# Fitting a minibinder to the strands of holo-ACP synthase

An exposed β-sheet poses an awkward chemical problem. Greasy side chains sit among charges and polar backbone groups, and a binder must cover the former without stranding the latter away from water. Here the sheet belongs to holo-ACP synthase from Limnobacter, and a 78-residue minibinder faces it with its second and third helices. All structures and binding effects described here are computed, not measured.

Target sequence: RRHSHNEGKNGDFPSSGLAASLIGPRMLRGVGCDLVSVPRIAKALEQGGARFIARILTPLECAEYERRSAQSQKRGLSFLASRFAVKEAFSKALGTGVGGDFSFQDLSVLNDEKGAPRLVYSDRLNQWVQQHSAVVKISLSDEEDMAMGMVVIDTAINN

Starting binder: MSRKYLKVYFLLKIFIEKVKSKKAKKFLENAQEALEEVYESLEEDPEKAEEMIDEFKKFLKKFAKDKFKGLEFFADIN

Predicted structure:
């Protein structure tokens, strides 16, 4: 059975990273999943404005949010909701062990030219990823009224 | 075999078959693969595996409320 592993590039769940997955014995660190109502995100955005966006999105993600919002309000909201869902899922999958609490500002979830998820870590999250030889897989779906996120994290044994 | 795992796995299979969206179906299929990984970890760390199964249960409960009226009470498993 093949499993997809993306190290430092993107977290697309079906991608194959065979060479990276063969680096020593590994353990499942954690799994997280979350589901977010797009209408609820829309309501929270209406109430909180730019502050609400800044709580969820990194500066890199804000640029993409603005680009998608210029296409339509729906596309912006779906982006915002999906990143909230994935970041909640990431927090659950990570648990404890990143020198304290995971912050939504530690993770940017963008897309490469082919549309696959591309992850960018803060310095402190990147240090944790390198220290544990972590492999992060993500899956997300932005439906009309809901966004879903799932994160699987494997680490090297002896961490 | 964990009863909670079996109930969650069964519900996930039902949701995969019933969902209309190809994007949602693919997401749930990825979730099924992740849940199988969790099951494989039960022997190594039963408590952590059970916590991860609980996360899937919470997810499926929310999913049922939004998409499948009448199935949401099956997702409310202790």
């Amino acid at each position: 059975r093949r499993h997809s592993h993306n190290e430092g590039k993107n977290g697309d769940f079906p991608s194959s990273g065979l060479a990276a997955s063969l680096i020593g014995p590994r353990m499942l660190r954690g799994v997280g999943c979350d589901l977010v109502s797009v209408p609820r995100i829309a309501k929270a955005l209406e109430q909180g404005g730019a502050r609400f966006i800044a709580r969820i999105l990194t500066p890199l993600e804000c640029a993409e949010y603005e680009r998608r919002s210029a296409q339509s309000q729906k596309r912006g909201l779906s982006f915002l909701a999906s990143r909230f869902a994935v970041k909640e899922a990431f927090s659950k999958a990570l648990g404890t062990g990143v020198g304290g609490d995971f912050s939504f500002q530690d993770l940017s979830v963008l897309n490469d030219e082919k549309g696959a998820p591309r992850l960018v870590y803060s310095d402190r999250l990147n240090q944790w990823v390198q220290q544990h030889s972590a492999v992060v897989k993500i899956s997300l779906s932005d439906e009309e009224d809901m966004a879903m996120g799932m994160v699987v994290i494997d680490t090297a044994i002896n961490n | 075999m964990s009863r909670k795992y079996l109930k969650v796995y069964f519900l996930l299979k039902i949701f995969i078959e019933k969902v209309k969206s190809k994007k949602a179906k693919k997401f749930l299929e990825n979730a099924q693969e992740a849940l199988e990984e969790v099951y494989e970890s039960l022997e190594e760390d039963p408590e952590k595996a059970e916590e991860m199964i609980d996360e899937f249960k919470k997810f499926l409960k929310k999913f049922a409320k939004d998409k499948f009226k009448g199935l949401e009470f099956f997702a409310d498993i202790n």

Each mutant is compared with the template, the best design so far. Changes arrive together, so explanations for any one of them are inferences. Residues belong to the binder unless marked as the target's.

## F27L/A31S/F56Y

Is F27L/A31S/F56Y a better, worse or equivalent binder? Far worse, by prediction.

In the template, F27 spreads over target S139–S141 and M148–M150, and A31 touches target M150. On helix 3, F56 meets target V31 and C33. Shrinking one side chain and adding hydroxyls to the others plausibly spoils this largely nonpolar fit, but the mutant has no reliable pose to inspect.

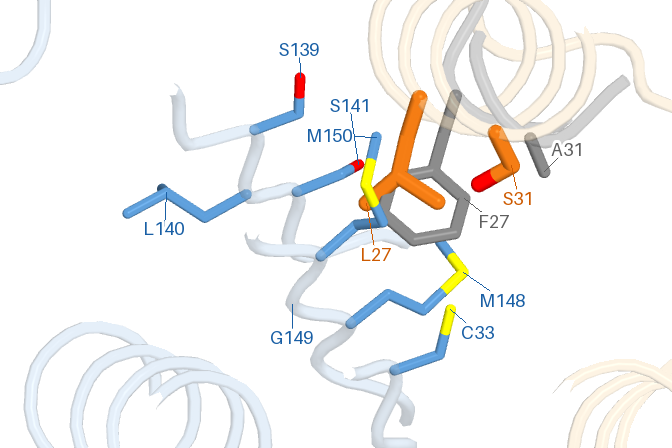
F27L and A31S near target S139–S141 and M148–M150, with old side chains gray, new ones orange and target residues blue. Each close-up shows one of several predicted models, with close polar atoms joined by dashes; only those that persist from model to model count as bonds in the text.

## F27L/E37D/M52V

Could you say whether F27L/E37D/M52V favors binding? No, it is predicted to be very unfavorable.

Every side chain gets shorter. L27 no longer reaches target S141 or G149. D37 gives up the salt bridge to target K137, and V52 keeps target V31 while losing target L28 and G30. Both helices seem to lose their reach across the sheet.

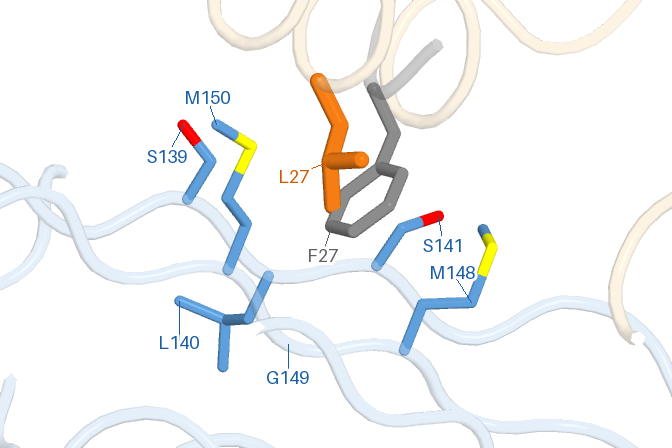
F27L beside target S139–S141 and M148–M150.

## N30A/E55V/K67F

Would the binder bind better or worse after N30A/E55V/K67F? Neither, it should be similar.

A30 loses the hydrogen bond to target S139. V55 trades a salt bridge with target K92 for packing against target V31–C33, while F67 reaches target M148 as well as M146. New nonpolar contact may offset the lost polar pairings. The template stays.

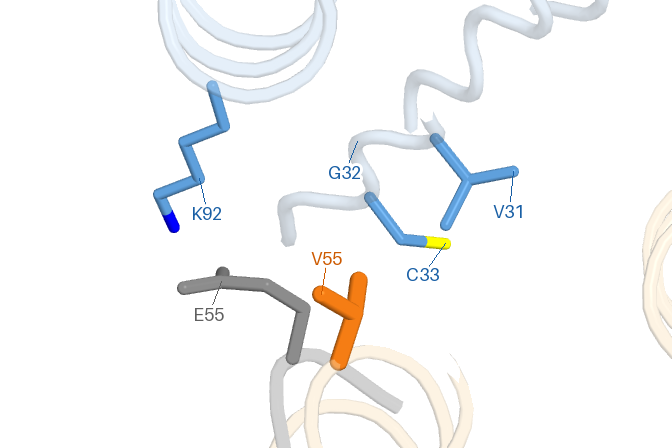
E55V with target V31, G32, C33 and K92.

## F27A/V38I/K62R

Does F27A/V38I/K62R make a weaker binder? Yes, far weaker in the prediction.

No dependable pose emerges. V38I adds a carbon beside target L28, and K62R keeps the positive charge that pairs with target D34. F27A is the drastic change, and so the likeliest cause: a methyl group cannot cover the surface that a whole ring does.

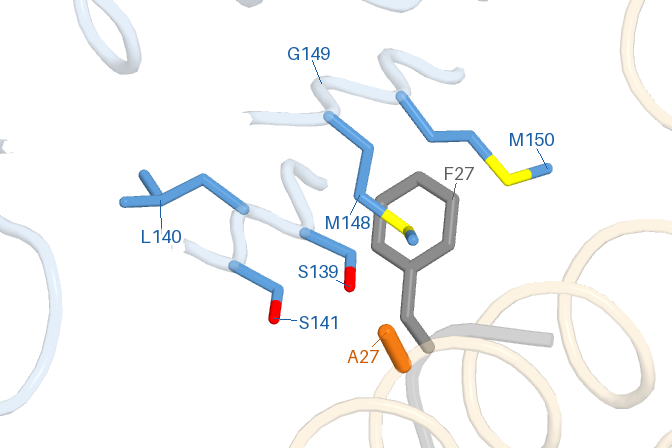
F27A against target S139–S141 and M148–M150.

## F27W/A31Y/E33Y

What is your best estimate: does F27W/A31Y/E33Y strengthen, weaken or preserve binding? It greatly weakens it, by this estimate.

W27 keeps most of the old contacts but misses target G149. Y31 adds target C33, and Y33 lies against target F13, P14 and K137. Meanwhile F56 loses target C33, and E55 its salt bridge. The bulky rings may crowd helix 3, so extra contacts need not mean a better fit.

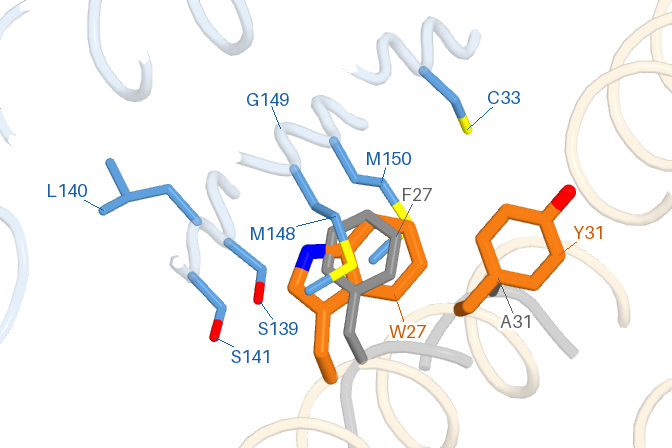
F27W and A31Y near target C33, S139–S141 and M148–M150.

## E36Y/V38Q/K48D

How would you rate E36Y/V38Q/K48D: better, worse or equivalent? The computed answer is far worse.

E36 has no lasting target contact to lose. V38Q puts a polar amide beside the greasy target L28. K48D replaces a lysine that hydrogen-bonds to the backbone of target R29, although it also removes a like-charge pairing with that arginine. Without a trustworthy pose, the cause stays open.

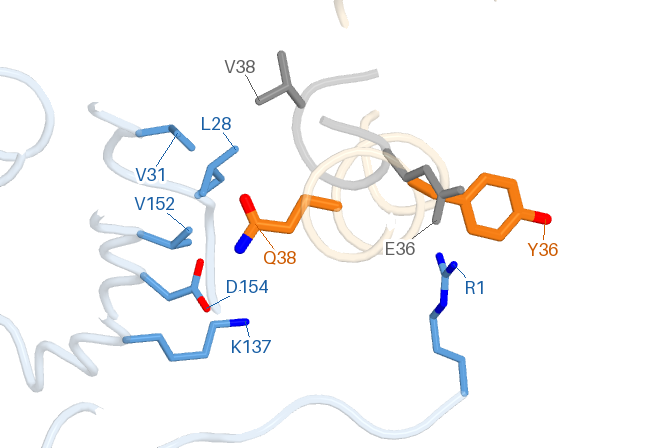
V38Q and E36Y, laid onto the earlier design's pose, near target L28, V31, K137 and D154.

## A34V/E55T/D66R

Is A34V/E55T/D66R a favorable set of changes? Yes, the prediction is favorable, and this mutant becomes the template.

Where A34 touches only target M150, V34 also reaches target V31 and V152. T55 leaves target K92 to settle against target G32 and C33. D66 only grazes target M146, whereas R66 packs against it and target S37, and forms a salt bridge and backbone hydrogen bond with target D145. Fuller packing and better matched charge could both contribute, even though E37 loses its salt bridge.

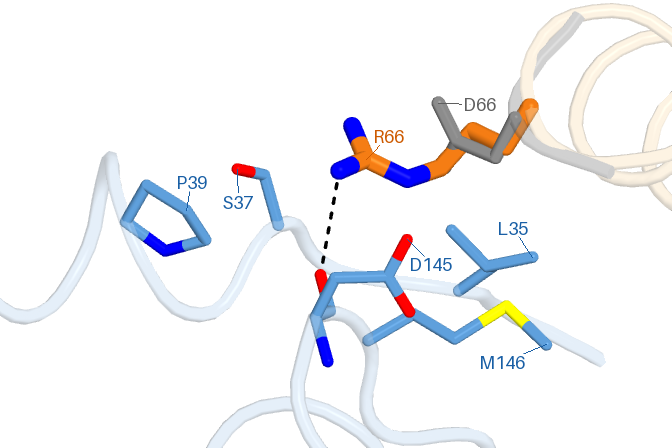
D66R with target L35, S37, D145 and M146.

## K23Y/M52L/F59H

Should binding be better or worse after K23Y/M52L/F59H? Far worse, the prediction suggests.

K23Y removes the charge that pairs with target D142, and M52L puts a branched chain over target L28, G30 and V31. F59H sets a smaller, polar ring where phenylalanine covers target C33–L35 and M148. Any of these could matter, and no convincing pose is found to tell them apart.

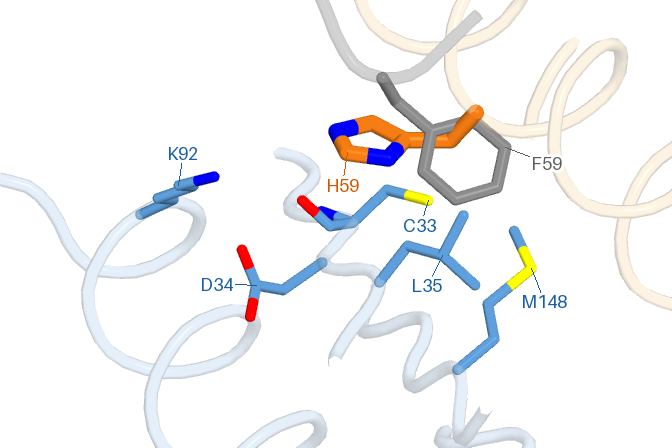
F59H near target C33, D34, L35 and M148.

## A24I/A31M/S41L

Does A24I/A31M/S41L weaken binding? No, it is predicted to strengthen it, and these changes join the template.

A24 offers a backbone hydrogen bond to target E143, while I24 packs against that residue and target M148. M31 extends beyond target M150 to target C33, perhaps because a flexible, unbranched chain can fill space without crowding its neighbors. L41, like the serine before it, only brushes target L28. K23 loses its salt bridge, apparently an affordable price.

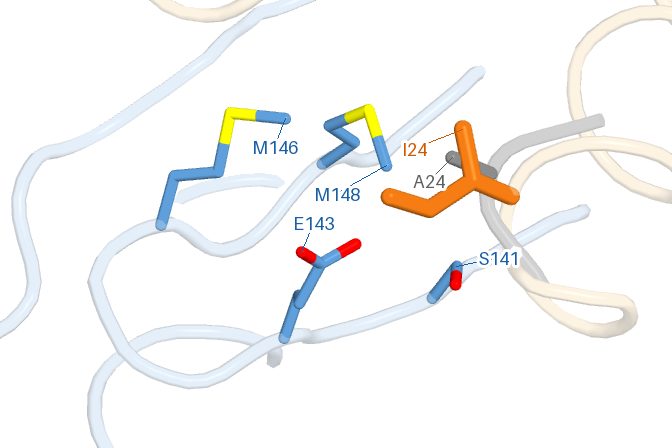
A24I with target S141, E143, M146 and M148.

## L12V/N30D/V38I

Would you expect L12V/N30D/V38I to strengthen, weaken or preserve binding? It preserves it, by this estimate, so the template stands.

Position 12, on helix 1, stays clear of the target. D30 resembles asparagine in shape and keeps both the contact with target F13 and the hydrogen bond to target S139. Valine and isoleucine at 38 each just skim target L28. This tolerance of V38I adds to the suspicion on F27A earlier.

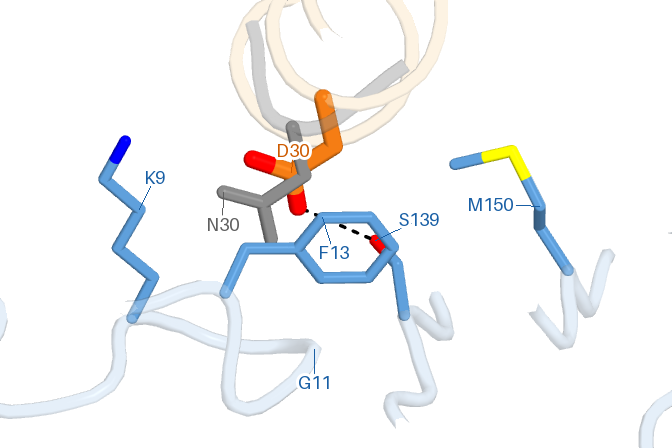
N30D beside target F13, S139 and M150.

## N30D/R66K/N78D

Better, worse or equivalent: where does N30D/R66K/N78D fall? It is modelled as equivalent, and is not kept.

D30 again preserves the asparagine's contacts, and position 78 has no steady partner. K66 stays on target M146 while exchanging target S37 for L35. In this template R66 already lacks the salt bridge to target D145, so lysine has little to give up.

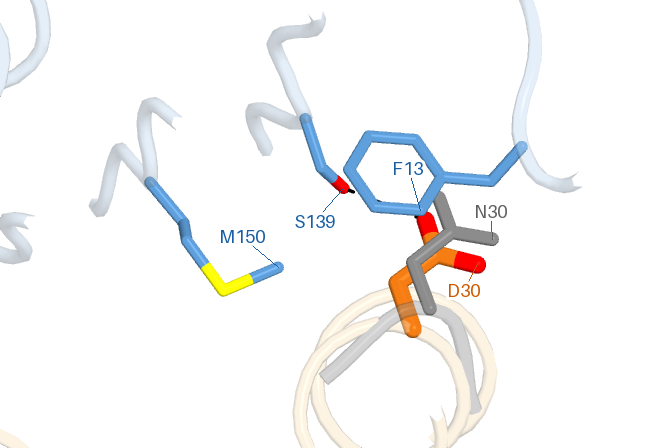
N30D with target F13, S139 and M150.

## R3F/K48L/F56I

Could you tell whether R3F/K48L/F56I helps binding? It is predicted to be neutral, leaving the template in place.

Position 3 lies outside the interface. K48 by now only grazes target M27–R29, and L48 finds target T96 instead. I56 loses target M150 and retains just a light touch on target V31 and C33, while V34 and M52 pick up contacts. A ring at 56 seems dispensable, at least in this company.

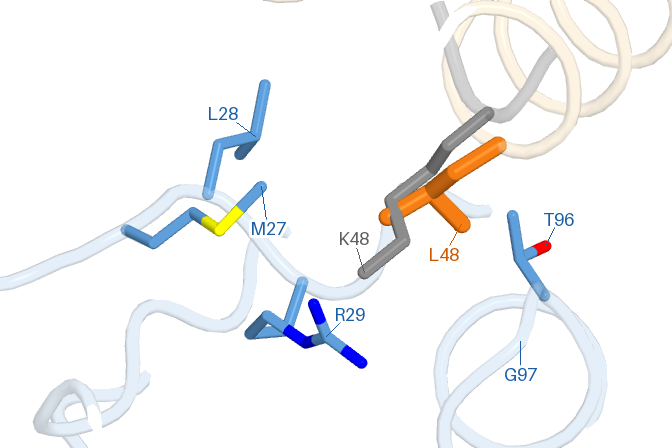
K48L near target M27–R29 and T96.

## N30F/M31I/F59Y

Would N30F/M31I/F59Y bind better or worse? Much worse, according to the computation.

F30 reaches target M150 and V152 but cannot hydrogen-bond to target S139. I31 loses target M150, and both Y59 and its neighbor F63 lose target M148. The earlier N30A mutant tolerates losing that hydrogen bond, so disturbed packing around the target methionines is the more likely explanation.

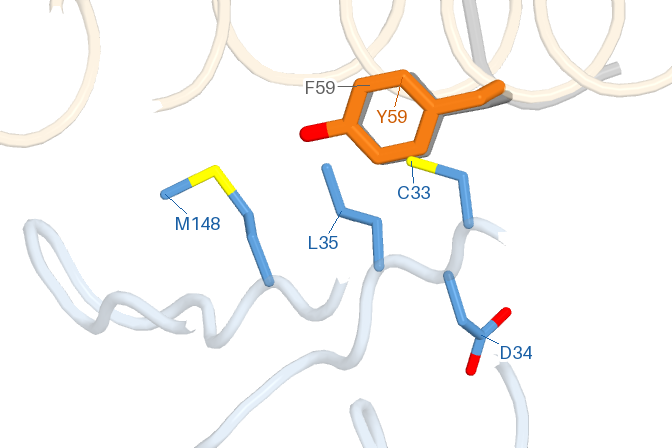
F59Y against target C33, D34, L35 and M148.

## E33N/K48R/R66N

Is the binder weaker with E33N/K48R/R66N? No, predicted binding is about the same, and the template is retained.

N33 lets go of target P14, and N66 leaves target S37 and M146, only brushing target L35. R48 gains hydrogen bonds to the backbone of target L28 and R29. Either these effects cancel, or such edge positions count for little.

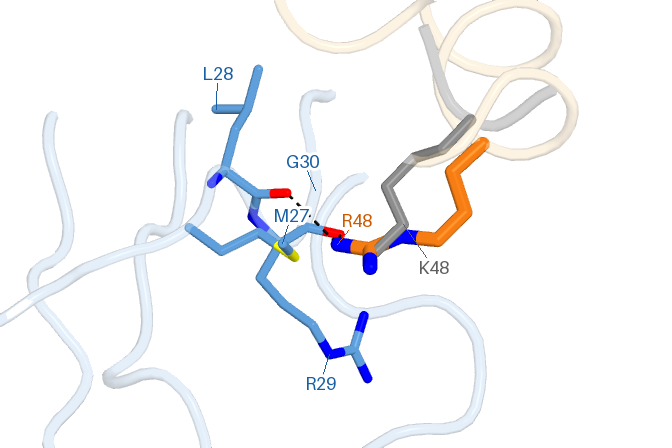
K48R beside target M27–G30.

## F27Y/V34I/F63L

Can you estimate whether F27Y/V34I/F63L strengthens, weakens or preserves binding? It weakens it, by this estimate.

Y27 gains a hydrogen bond to the backbone of target G149 but loses target L140. I34 comes away from target M150, and L63 keeps target M146 while losing target L35 and M148. A buried hydroxyl has to give up its water, so the new bond may repay little of the lost packing.

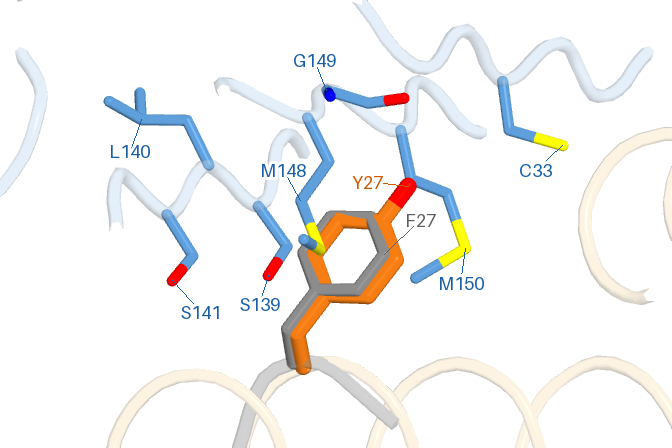
F27Y with target S139–S141 and M148–M150.

## E37A/M52Q/F56Y

Would you judge E37A/M52Q/F56Y better, worse or equivalent? Worse, as predicted.

A37 removes a negative charge near target D154, which ought to be harmless. Q52 hydrogen-bonds to the backbone of target V31 but loses target L28, and Y56 makes only glancing contact with target V31, C33 and M150. Since isoleucine at 56 is tolerated with similarly light contact, the added polarity or the loss of methionine looks more suspect.

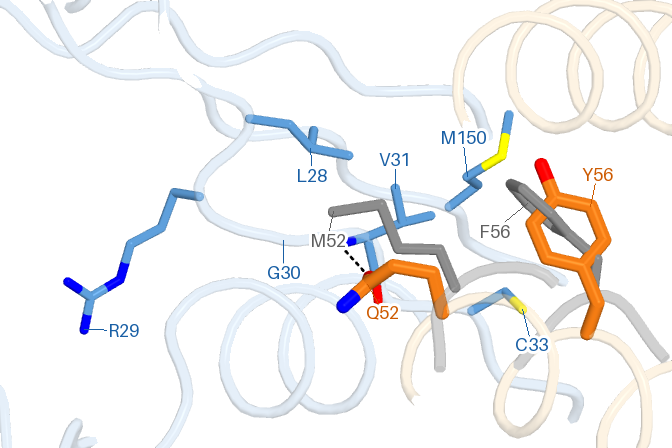
M52Q and F56Y near target L28–V31, C33 and M150.

## I24L/E33L/F63I

Does I24L/E33L/F63I favor binding? It is predicted neither to help nor to harm, and the template is unchanged.

L24 keeps target M148 but leaves target E143, and K23 regains its salt bridge to target D142. L33 adds target F13 to its contact with target P14. Unlike leucine earlier, I63 retains target L35, M146 and M148, suggesting that coverage matters more here than an aromatic ring.

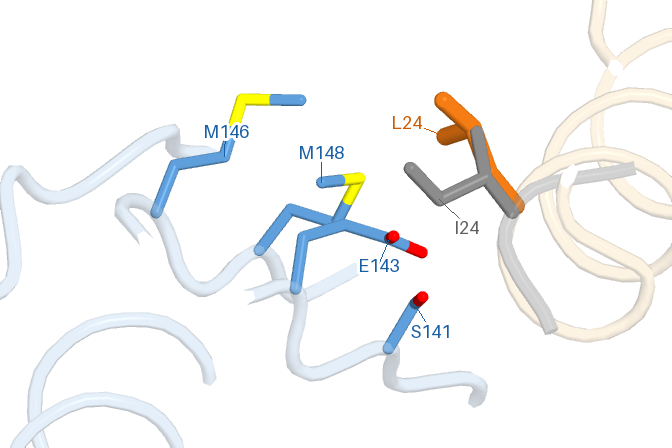
I24L with target S141, E143, M146 and M148.

## The resulting design

The best design combines A34V/E55T/D66R with A24I/A31M/S41L. It is predicted to bind far better than the start, with a confidently modelled interface.

Final binder: MSRKYLKVYFLLKIFIEKVKSKKIKKFLENMQEVLEEVYELLEEDPEKAEEMIDTFKKFLKKFAKRKFKGLEFFADIN

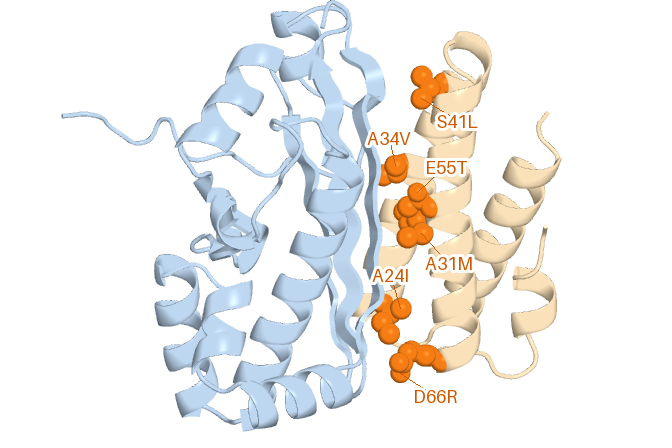
The final complex, with the target pale blue, the binder pale orange and side chains that differ from the start as orange spheres.

## What this target wants

The predictions favor closely fitted nonpolar coverage of the strands, especially target V31, C33, L35, M146, M148 and M150. On helix 2, they favor phenylalanine at 27, flanked by isoleucine or leucine at 24, methionine at 31 and valine at 34. On helix 3, they favor methionine at 52 and phenylalanine at 59, with phenylalanine or isoleucine at 56 and 63. Every mutant that replaces F27, M52 or F59 is predicted to bind worse, though none is changed alone.

The edges allow more freedom. Asparagine or aspartate at 30 pairs with target S139, threonine at 55 rests on target G32, and K62 pairs with target D34, while 33, 48 and 66 accept several kinds of side chain. The predictions argue against hollowing out the central contacts, crowding them with larger rings, or trading their packing for a polar group, even one that gains a hydrogen bond.